# Substitutions in a nanobody against FimC

The target was the chaperone protein FimC from *Providencia*.

Target sequence: MKKLTQLIFTIPLLAANFAAHSAGLHLEQTRLIINNANPDTTFTVVNDDSFPYLIQATVTNTIEGEKSSQVEVNPPLFGLDANSKFSPQVLLKEKNKLPSDTESLFFLSTRAIPAHKRSNDRSKNNKQIITMNIIIKVIYRPSHLAVPNNQIFQKVTLSKKDAQWQFDNPTPYYVTLVKIKLNQHDYGNSLILPPLSRMPLSEAPRNITHASWQVVNDYGGLSKVLTYPVSAGNNQ

Starting nanobody (numbered sequentially, not by an antibody scheme): DVQLVESGGGLVQPGGSLRLSCAASESFFRNNLAAWYRQGPGEQRELVAVILRSGAEFYADSVKGRFTISRDNAKNMVYLLMSNLRPEDTAVYYCNRNEDEPWGQGTQVTVSS

Here is the predicted structure of the unmutated complex.
């Protein structure tokens, strides 16, 4: 019996495509997909600043959890020179005990520490060193699972059961819902629906007559707007 | 094979100073960062200080202003100058770079009255 894991992921920092200023540190990817056919993928850290960073990169099982035993970054610590980029590897370890029929979710945490305190600028000594922690998803997708599309995303439903509104994800994929509106009001949070799971909505209206949402795809883009009730043309 | 040899640890009173040294093969630190780590009893190994190839220095908040990392490329040496030592600095200290294997035996630092 699979345990329903109620994971509400808040992303404290936006992905590498966050509206960065013309200079800065970012990732080129907003998520990574790995599988047995592509067991060693890369992500790219870009330093558009005029000073170097120290980068610490770690894969974890939850946003605040321990280092993963199944997925690692190589190298986990590196210097990143001014106006440069570097692409570390993200690797499945040789002992892969991940489910063969559903996706597994990990988090890549990239902590960047700037080096600008070496200057003789004493007027800025009280300015705190601002470290960044950019977190993106790492999804293990078993090789027999196709890239999910709108037909897959449409299988996610909103329903009321036992006086509780819930999303049902009958798919083998992690499905990230964004831009959720209930009765034309913003829900305010994104939801990550685990494979084959139901997620009760907290703070939902007693009755929902209309809802809409979008799903984040593999490339960080958004699906078509999905609705409750389901439109008649989408029942095919 | 890379060999890492840490030295310079010892017993010191609070407020005292120590200078740690790390010797490695020439290729280990060449064109790379160098770092000091420490591990207290029952704790995970933690990063203490880093010096980049460029000379940029980074420190854990707990040691900032008290510890200084340096390197001597001609001698293939990395150093950690520790001053104003506190009991919480008690640990085994290790040098490395990108958290690569292997690790040395470390050098024990004990700060106690």
């Amino acid at each position: 019996m699979k345990k329903l894991t109620q994971l509400i992921f808040t992303i404290p920092l936006l992905a590498a495509n966050f509206a960065a200023h013309s200079a800065g540190l970012h990732l080129e990817q907003t998520r990574l997909i790995i599988n047995n056919a592509n067991p060693d993928t890369t992500f790219t850290v870009v330093n558009d600043d005029s000073f170097p960073y120290l980068i610490q990169a770690t894969v974890t099982n939850t946003i605040e959890g321990e280092k993963s035993s199944q997925v690692e970054v190589n190298p986990p610590l590196f210097g990143l020179d001014a106006n440069s980029k570097f692409s570390p590897q993200v690797l499945l370890k040789e002992k892969n005990k991940l489910p063969s029929d559903t996706e597994s979710l990990f988090f890549l945490s990239t902590r960047a520490i700037p080096a600008h305190k070496r200057s003789n600028d004493r007027s800025k000594n009280n300015k705190q060193i601002i470290t960044m922690n950019i977190i993106i998803k790492v999804i293990y997708r078993p090789s027999h699972l196709a890239v999910p599309n709108n037909q897959i995303f449409q299988k996610v439903t909103l329903s009321k059961k036992d006086a509780q509104w819930q999303f049902d994800n009958p798919t083998p994929y992690y499905v990230t819902l964004v831009k959720i509106k209930l009765n034309q009001h913003d829900y305010g949070n994104s939801l990550i629906l685990p494979p084959l799971s139901r997620m009760p909505l907290s703070e939902a209206p007693r009755n929902i007559t209309h809802a809409s949402w979008q799903v984040v795809n593999d490339y960080g883009g958004l699906s078509k707007v999905l609705t409750y009730p389901v439109s008649a043309g989408n029942n095919q | 094979d890379v060999q890492l040899v840490e030295s310079g640890g010892g017993l010191v009173q609070p407020g005292g100073s120590l200078r740690l040294s790390c010797a490695a093969s020439e290729s280990f630190f060449r064109n790379n960062l160098a770092a000091w780590y420490r591990q207290g009893p029952g704790e995970q190994r933690e990063l203490v200080a880093v010096i980049l190839r460029s000379g940029a220095e980074f420190y854990a908040d707990s040691v900032k202003g008290r510890f200084t990392i340096s390197r001597d490329n001609a001698k293939n040496m990395v150093y950690l100058l520790m001053s104003n030592l506190r009991p919480e600095d008690t640990a085994v200290y290790y040098c490395n770079r990108n958290e690569d294997e292997p690790w040395g035996q470390g050098t024990q630092v004990t700060v106690s009255s």

All structures and changes in binding were predicted by computation, and none was confirmed by measurement.

## Design 1: L52F

Binder Leu52, in CDR2, packed against target Pro52 and Gly79. Introduced into the starting nanobody, L52F produced a large loss in predicted binding. No reliable complex emerged, suggesting that the larger ring was poorly accommodated in this sequence. The starting nanobody remained the parent, the best design so far and the basis for the next.

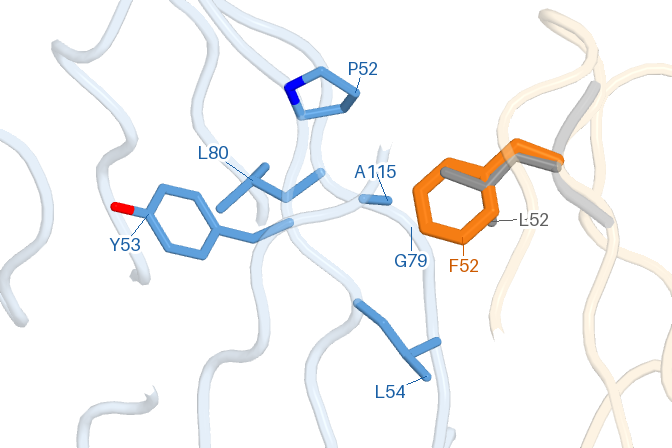
L52F near target Pro52 and Gly79, with the old side chain gray, the new one orange and target residues blue. Throughout, dashed lines are the polar contacts of just the one model drawn; the description keeps to bonds found in a majority of the models.

## Design 2: F58R

Binder Phe58, in CDR2, lay against target Leu54, Ile113, Pro114 and Ala115. Predicted affinity for F58R fell far below the parent's. The binder could not be placed with confidence, probably because a charged group suited this nonpolar patch poorly. Phe58 was retained.

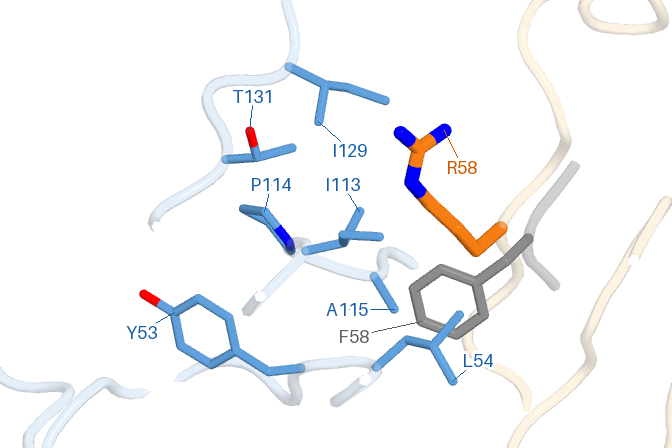
F58R near target Leu54, Ile113, Pro114 and Ala115.

## Design 3: F58Y

F58Y added a hydroxyl to the same ring. In this variant, the modelled interaction was strengthened. Tyr58 kept only the contacts with target Leu54 and Ile113, but binder Ala56 now met target Ala115 and His116, and binder Glu57 formed a backbone-to-backbone hydrogen bond with that histidine. The gain may therefore have come from a better-seated CDR2. This design became the parent.

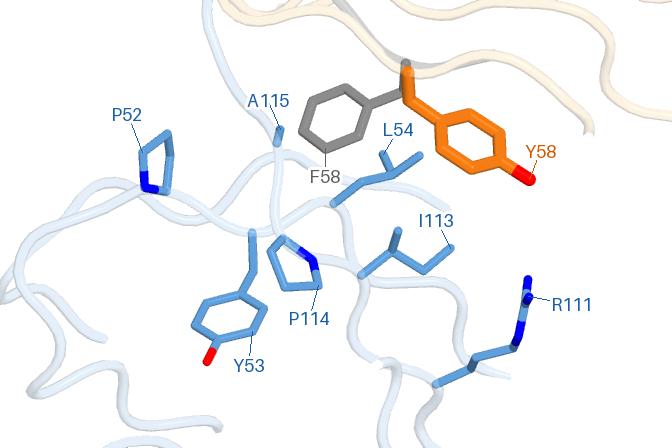
F58Y near target Leu54 and Ile113.

## Design 4: E101S

Binder Glu101, in CDR3, made no lasting contact with the target. E101S left predicted affinity essentially unchanged. Serine made no contact either, so the charge here appeared dispensable. The parent was kept.

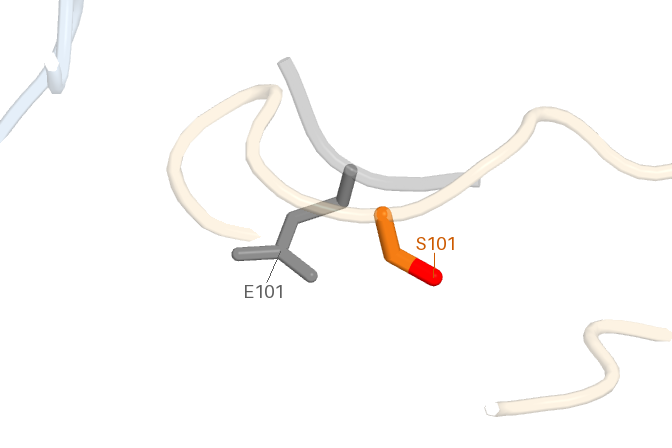
E101S, with no target residue close enough to be drawn.

## Design 5: Y58L

Binder Tyr58 rested on target Leu54 and Ile113. Y58L produced no net change in computed binding. Leucine kept both contacts and added target Ala115, suggesting that an aliphatic side chain could also cover this patch. Binder Glu99 gained target Leu77, while binder Leu52 lost target Gly79 and binder Ile69 lost a backbone hydrogen bond to target Arg118. Tyr58 was retained.

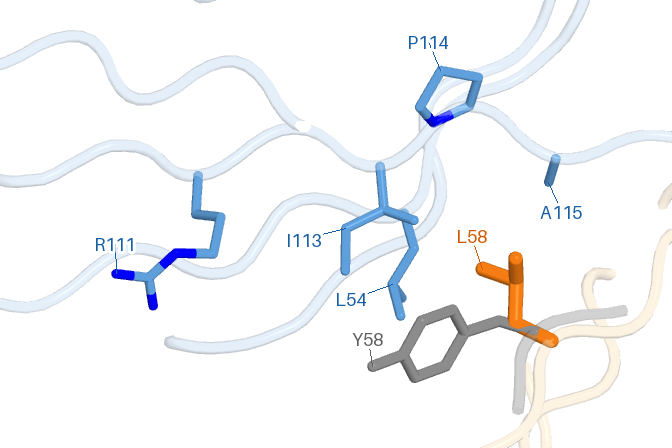
Y58L near target Leu54, Ile113 and Ala115.

## Design 6: Y59G

Binder Tyr59, in CDR2, only grazed target Arg118. Predicted affinity for Y59G stayed level with the parent's. The contact vanished with the ring and had presumably contributed little. The substitution was not carried forward.

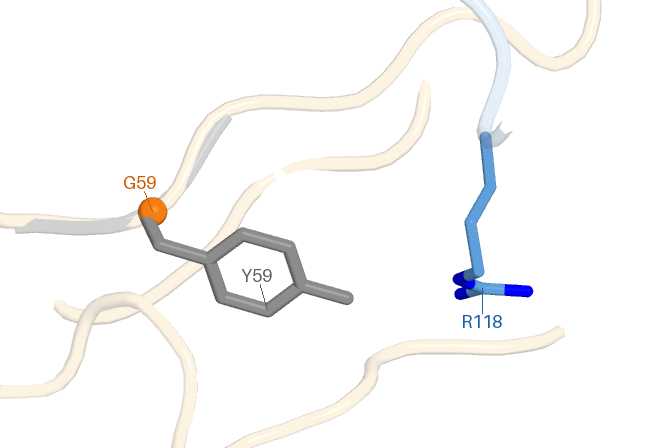
Y59G near target Arg118.

## Design 7: L52I, R53V, Y58I and E99R

In the parent, binder Leu52 touched target Pro52, Gly79 and Ala115, and binder Arg53 formed a salt bridge with target Asp81. Binder Tyr58 covered target Leu54 and Ile113, and binder Glu99, in CDR3, met target Pro76. With all four replaced, the modelled interaction was weakened.

Val53 could not form the salt bridge, Ile52 lost target Ala115, Ile58 exchanged target Ile113 for Ala115, and Arg99 only brushed target Asn74 and Pro76. Any of these changes might have contributed, and the parent was kept.

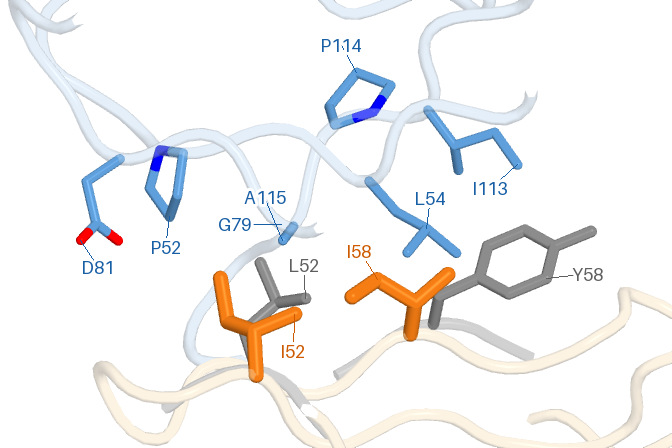
L52I and Y58I near target Pro52, Leu54, Gly79 and Ile113.

## Design 8: F29L, Y58F, N98D and E99N

Binder Phe29, in CDR1, had no steady target partner, and binder Tyr58 lay on target Leu54 and Ile113. In CDR3, Asn98 and Glu99 touched target Pro75 and Pro76, respectively. Together, these substitutions lowered predicted affinity.

Leu29 made no contact, Phe58 added target Tyr53 and Ala115, Asp98 stayed on target Pro75, and Asn99 lost its hold. Binder Leu52 and Ala56 lost target Pro52 and Ala115, respectively, and the Arg53 salt bridge broke. Reversing the favorable F58Y plausibly contributed, but its effect was not isolated here. The parent was unchanged.

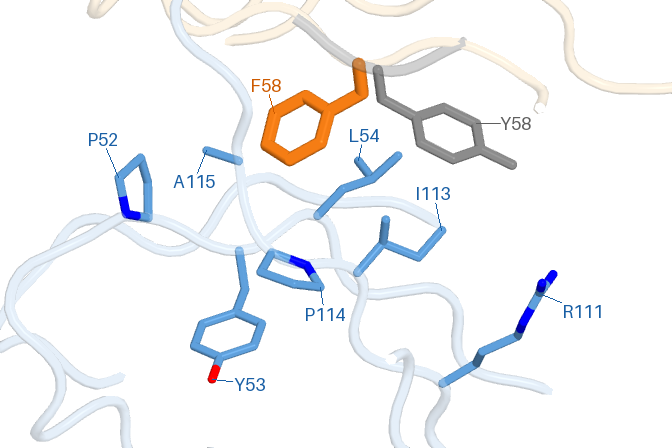
Y58F near target Tyr53, Leu54, Ile113 and Ala115.

## Design 9: V50L, E57Q, R97Y and N98F

In CDR2, binder Val50 touched target Leu54, while binder Glu57 hydrogen-bonded to the backbone of target His116 and formed a salt bridge with target Arg118. In CDR3, Arg97 grazed target Leu77 and Asn98 met target Pro75. The four substitutions produced a large loss in predicted binding.

No dependable complex was obtained. Added bulk or the missing charge pair could have been responsible, but the effects were inseparable. None was adopted.

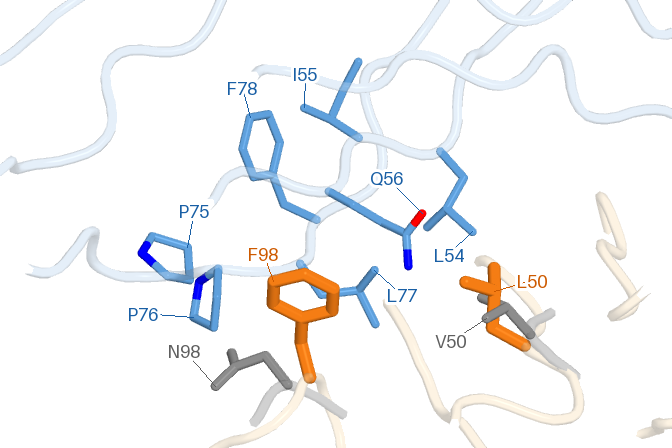
N98F and V50L, laid onto the parent's pose, near target Leu54, Pro75 and Leu77.

## Design 10: L33Y

Binder Leu33, in CDR1, nestled against target Leu77 and Phe78. Predicted affinity for L33Y dropped far below the parent's. The nanobody adopted a different pose, with Tyr33 hydrogen-bonded to target Asn217 and lying against target Tyr219 and Gly221. The original site probably lacked room for the ring. Leu33 was retained.

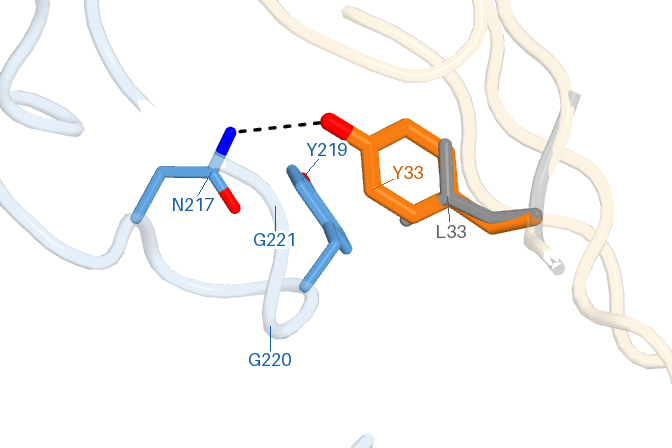
L33Y, with the parent laid onto the new pose, near target Asn217, Tyr219 and Gly221.

## Design 11: D100L

Binder Asp100, in CDR3, made only glancing contact with target Asn74 and Pro76. In the D100L variant, the modelled interaction was strengthened. Leucine packed along target Asn74, Pro75 and Pro76. Proline rings offer nonpolar surface, which likely suited leucine better than a carboxylate that is costly to strip of water. This design became the parent.

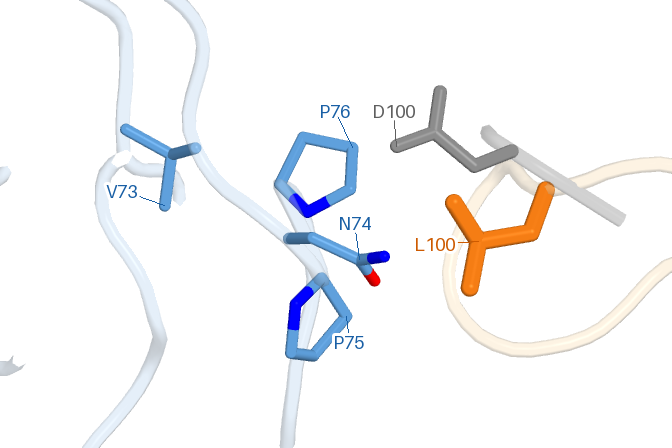
D100L near target Asn74, Pro75 and Pro76.

## Design 12: L33W

L33W placed tryptophan where binder Leu33 met target Leu77 and Phe78. It lowered predicted affinity sharply, and no credible complex was found. Together with L33Y, this suggested a site too tight for large aromatic side chains. The parent was kept.

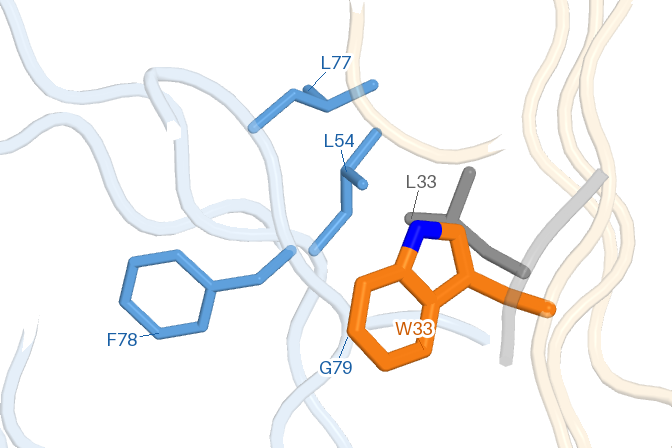
L33W near target Leu77 and Phe78.

## Design 13: F29L

Binder Phe29 had no persistent target contact. Introduced alone, F29L produced no net change in computed binding. Leu29 also stayed clear of the target. The binder's Arg53 salt bridge disappeared, as did the contacts of binder Asn98 with target Pro75 and binder Leu100 with target Asn74, so the contacts did not explain the even outcome. Phe29 was retained.

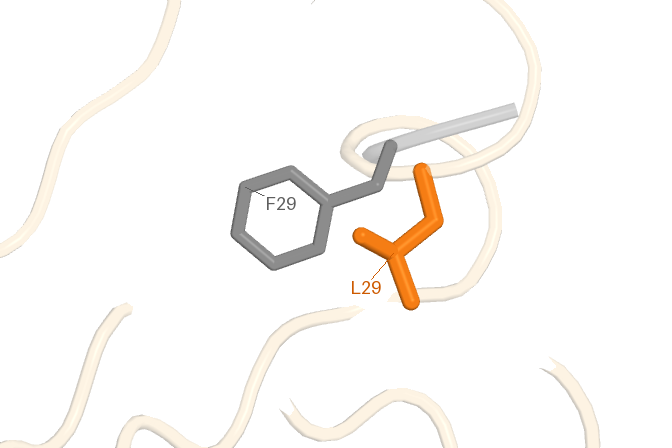
F29L, with no target residue close enough to be drawn.

## Design 14: E57T

Binder Glu57 bonded to the backbone of target His116 and both packed and paired its charge with target Arg118. Predicted affinity for E57T declined from the parent's. Threonine kept the backbone bond but lost target Arg118, as did binder Ile69. A short, neutral side chain apparently could not replace the carboxylate. The parent was kept.

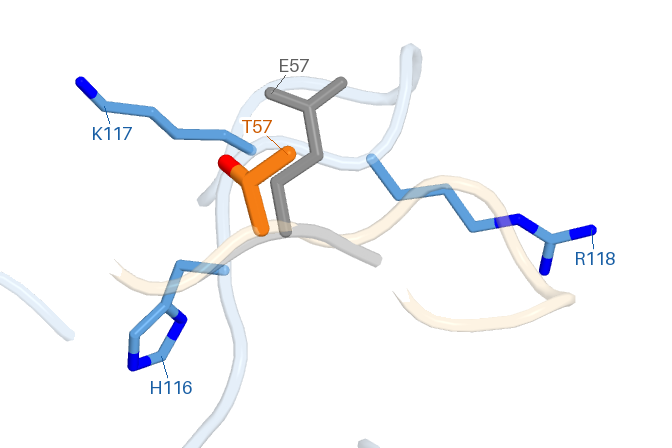
E57T near target His116 and Arg118.

## Design 15: V50F

Binder Val50 sat against target Leu54. In the V50F variant, the modelled interaction was greatly weakened. The binder found no well-defined placement, probably because the ring crowded a space suited to valine. This was consistent with the result for the design containing V50L. Val50 was retained.

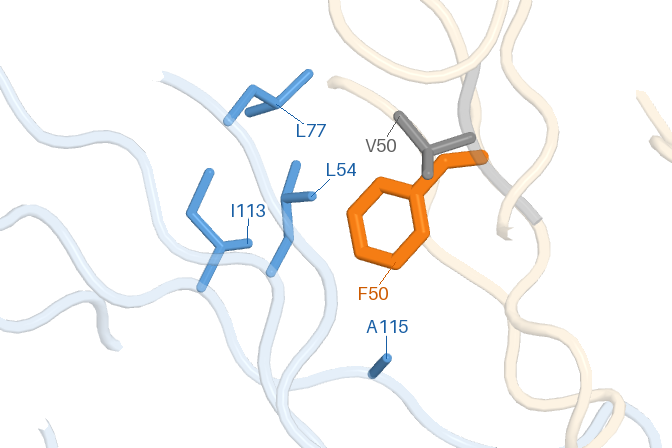
V50F near target Leu54 and Leu77.

## Design 16: E57R

E57R reversed the charge of binder Glu57, the partner of target His116 and Arg118. It lowered predicted affinity severely. Arg57 made no stable contact, and binder Ile69 again lost its hydrogen bond to target Arg118. Repulsion between the arginines could explain why this cost more than threonine did. The parent was unchanged.

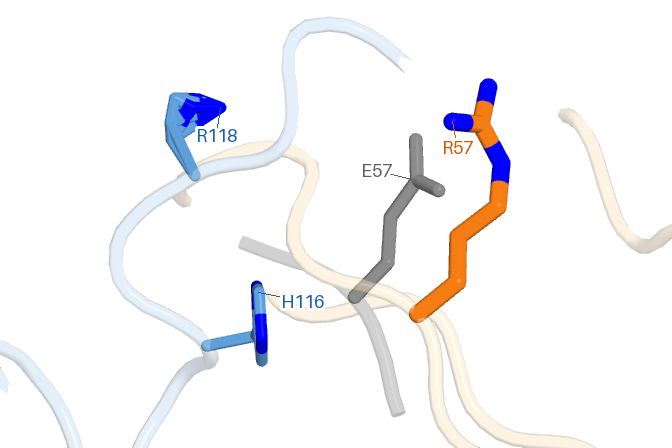
E57R near target His116 and Arg118.

## Design 17: N31Y, A34T, L52F and E99P

Binder Asn31 and Ala34, in CDR1, had no steady target contacts. Binder Leu52 touched target Pro52, Gly79 and Ala115, and binder Glu99 touched target Pro76. Together, the four substitutions produced a gain in predicted binding.

Tyr31 and Thr34 made no lasting contact. Phe52 added target Tyr53 and Leu54, and Pro99 added target Leu77. Binder Asn32 now packed against target Phe78 and Gly79 and hydrogen-bonded to the glycine's backbone. The Arg53 salt bridge was lost, along with binder Ala56's contacts with target Ala115 and His116.

Broader packing probably outweighed these losses, though no single substitution could be credited. Because L52F alone had been strongly unfavorable in the starting nanobody, its fit seemed to depend on the other substitutions, whether new or inherited. All four were carried forward.

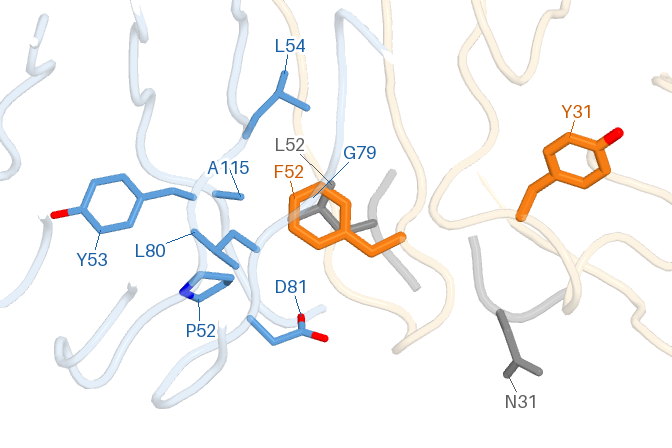
L52F and N31Y, shown with target Pro52, Tyr53, Leu54, Gly79 and Ala115.

## The resulting nanobody

Design 17 was the best overall, combining N31Y, A34T, L52F, F58Y, E99P and D100L. Its interface was modelled with confidence, and its predicted binding far exceeded that of the starting nanobody.

Final sequence: DVQLVESGGGLVQPGGSLRLSCAASESFFRYNLTAWYRQGPGEQRELVAVIFRSGAEYYADSVKGRFTISRDNAKNMVYLLMSNLRPEDTAVYYCNRNPLEPWGQGTQVTVSS

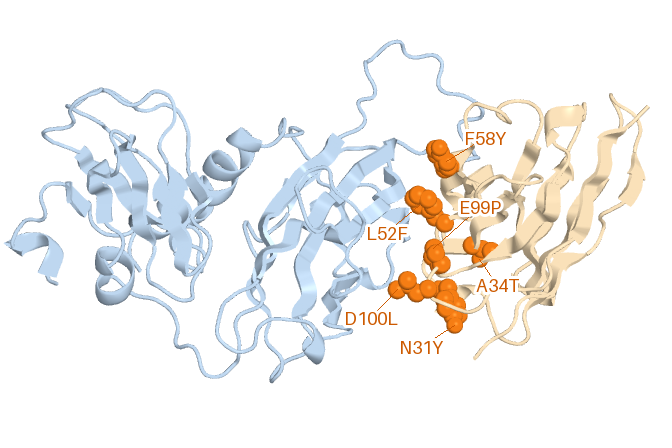
The final complex, with the target pale blue, the binder pale orange and side chains that differ from the start as orange spheres.

## What the predictions favored

The predictions favored close nonpolar packing on two target surfaces. Along the stretch from Asn74 to Gly79, binder Leu33, Pro99 and Leu100 supplied aliphatic side chains, with hydrogen bonds from Asn32 and Asn98. Around target Leu54 and Ile113, the binder was best served by a compact valine at 50 and tyrosine or leucine at 58. Phenylalanine at 52 fitted only alongside other substitutions.

Beside target His116 and Arg118, glutamate was preferred at binder position 57, although the final model retained only its backbone hydrogen bond. Binder positions 29, 59 and 101 tolerated the replacements tried. The changes to avoid were aromatic bulk at 33 or 50, arginine at 57 or 58, and exchanging Glu57 for a short, neutral residue.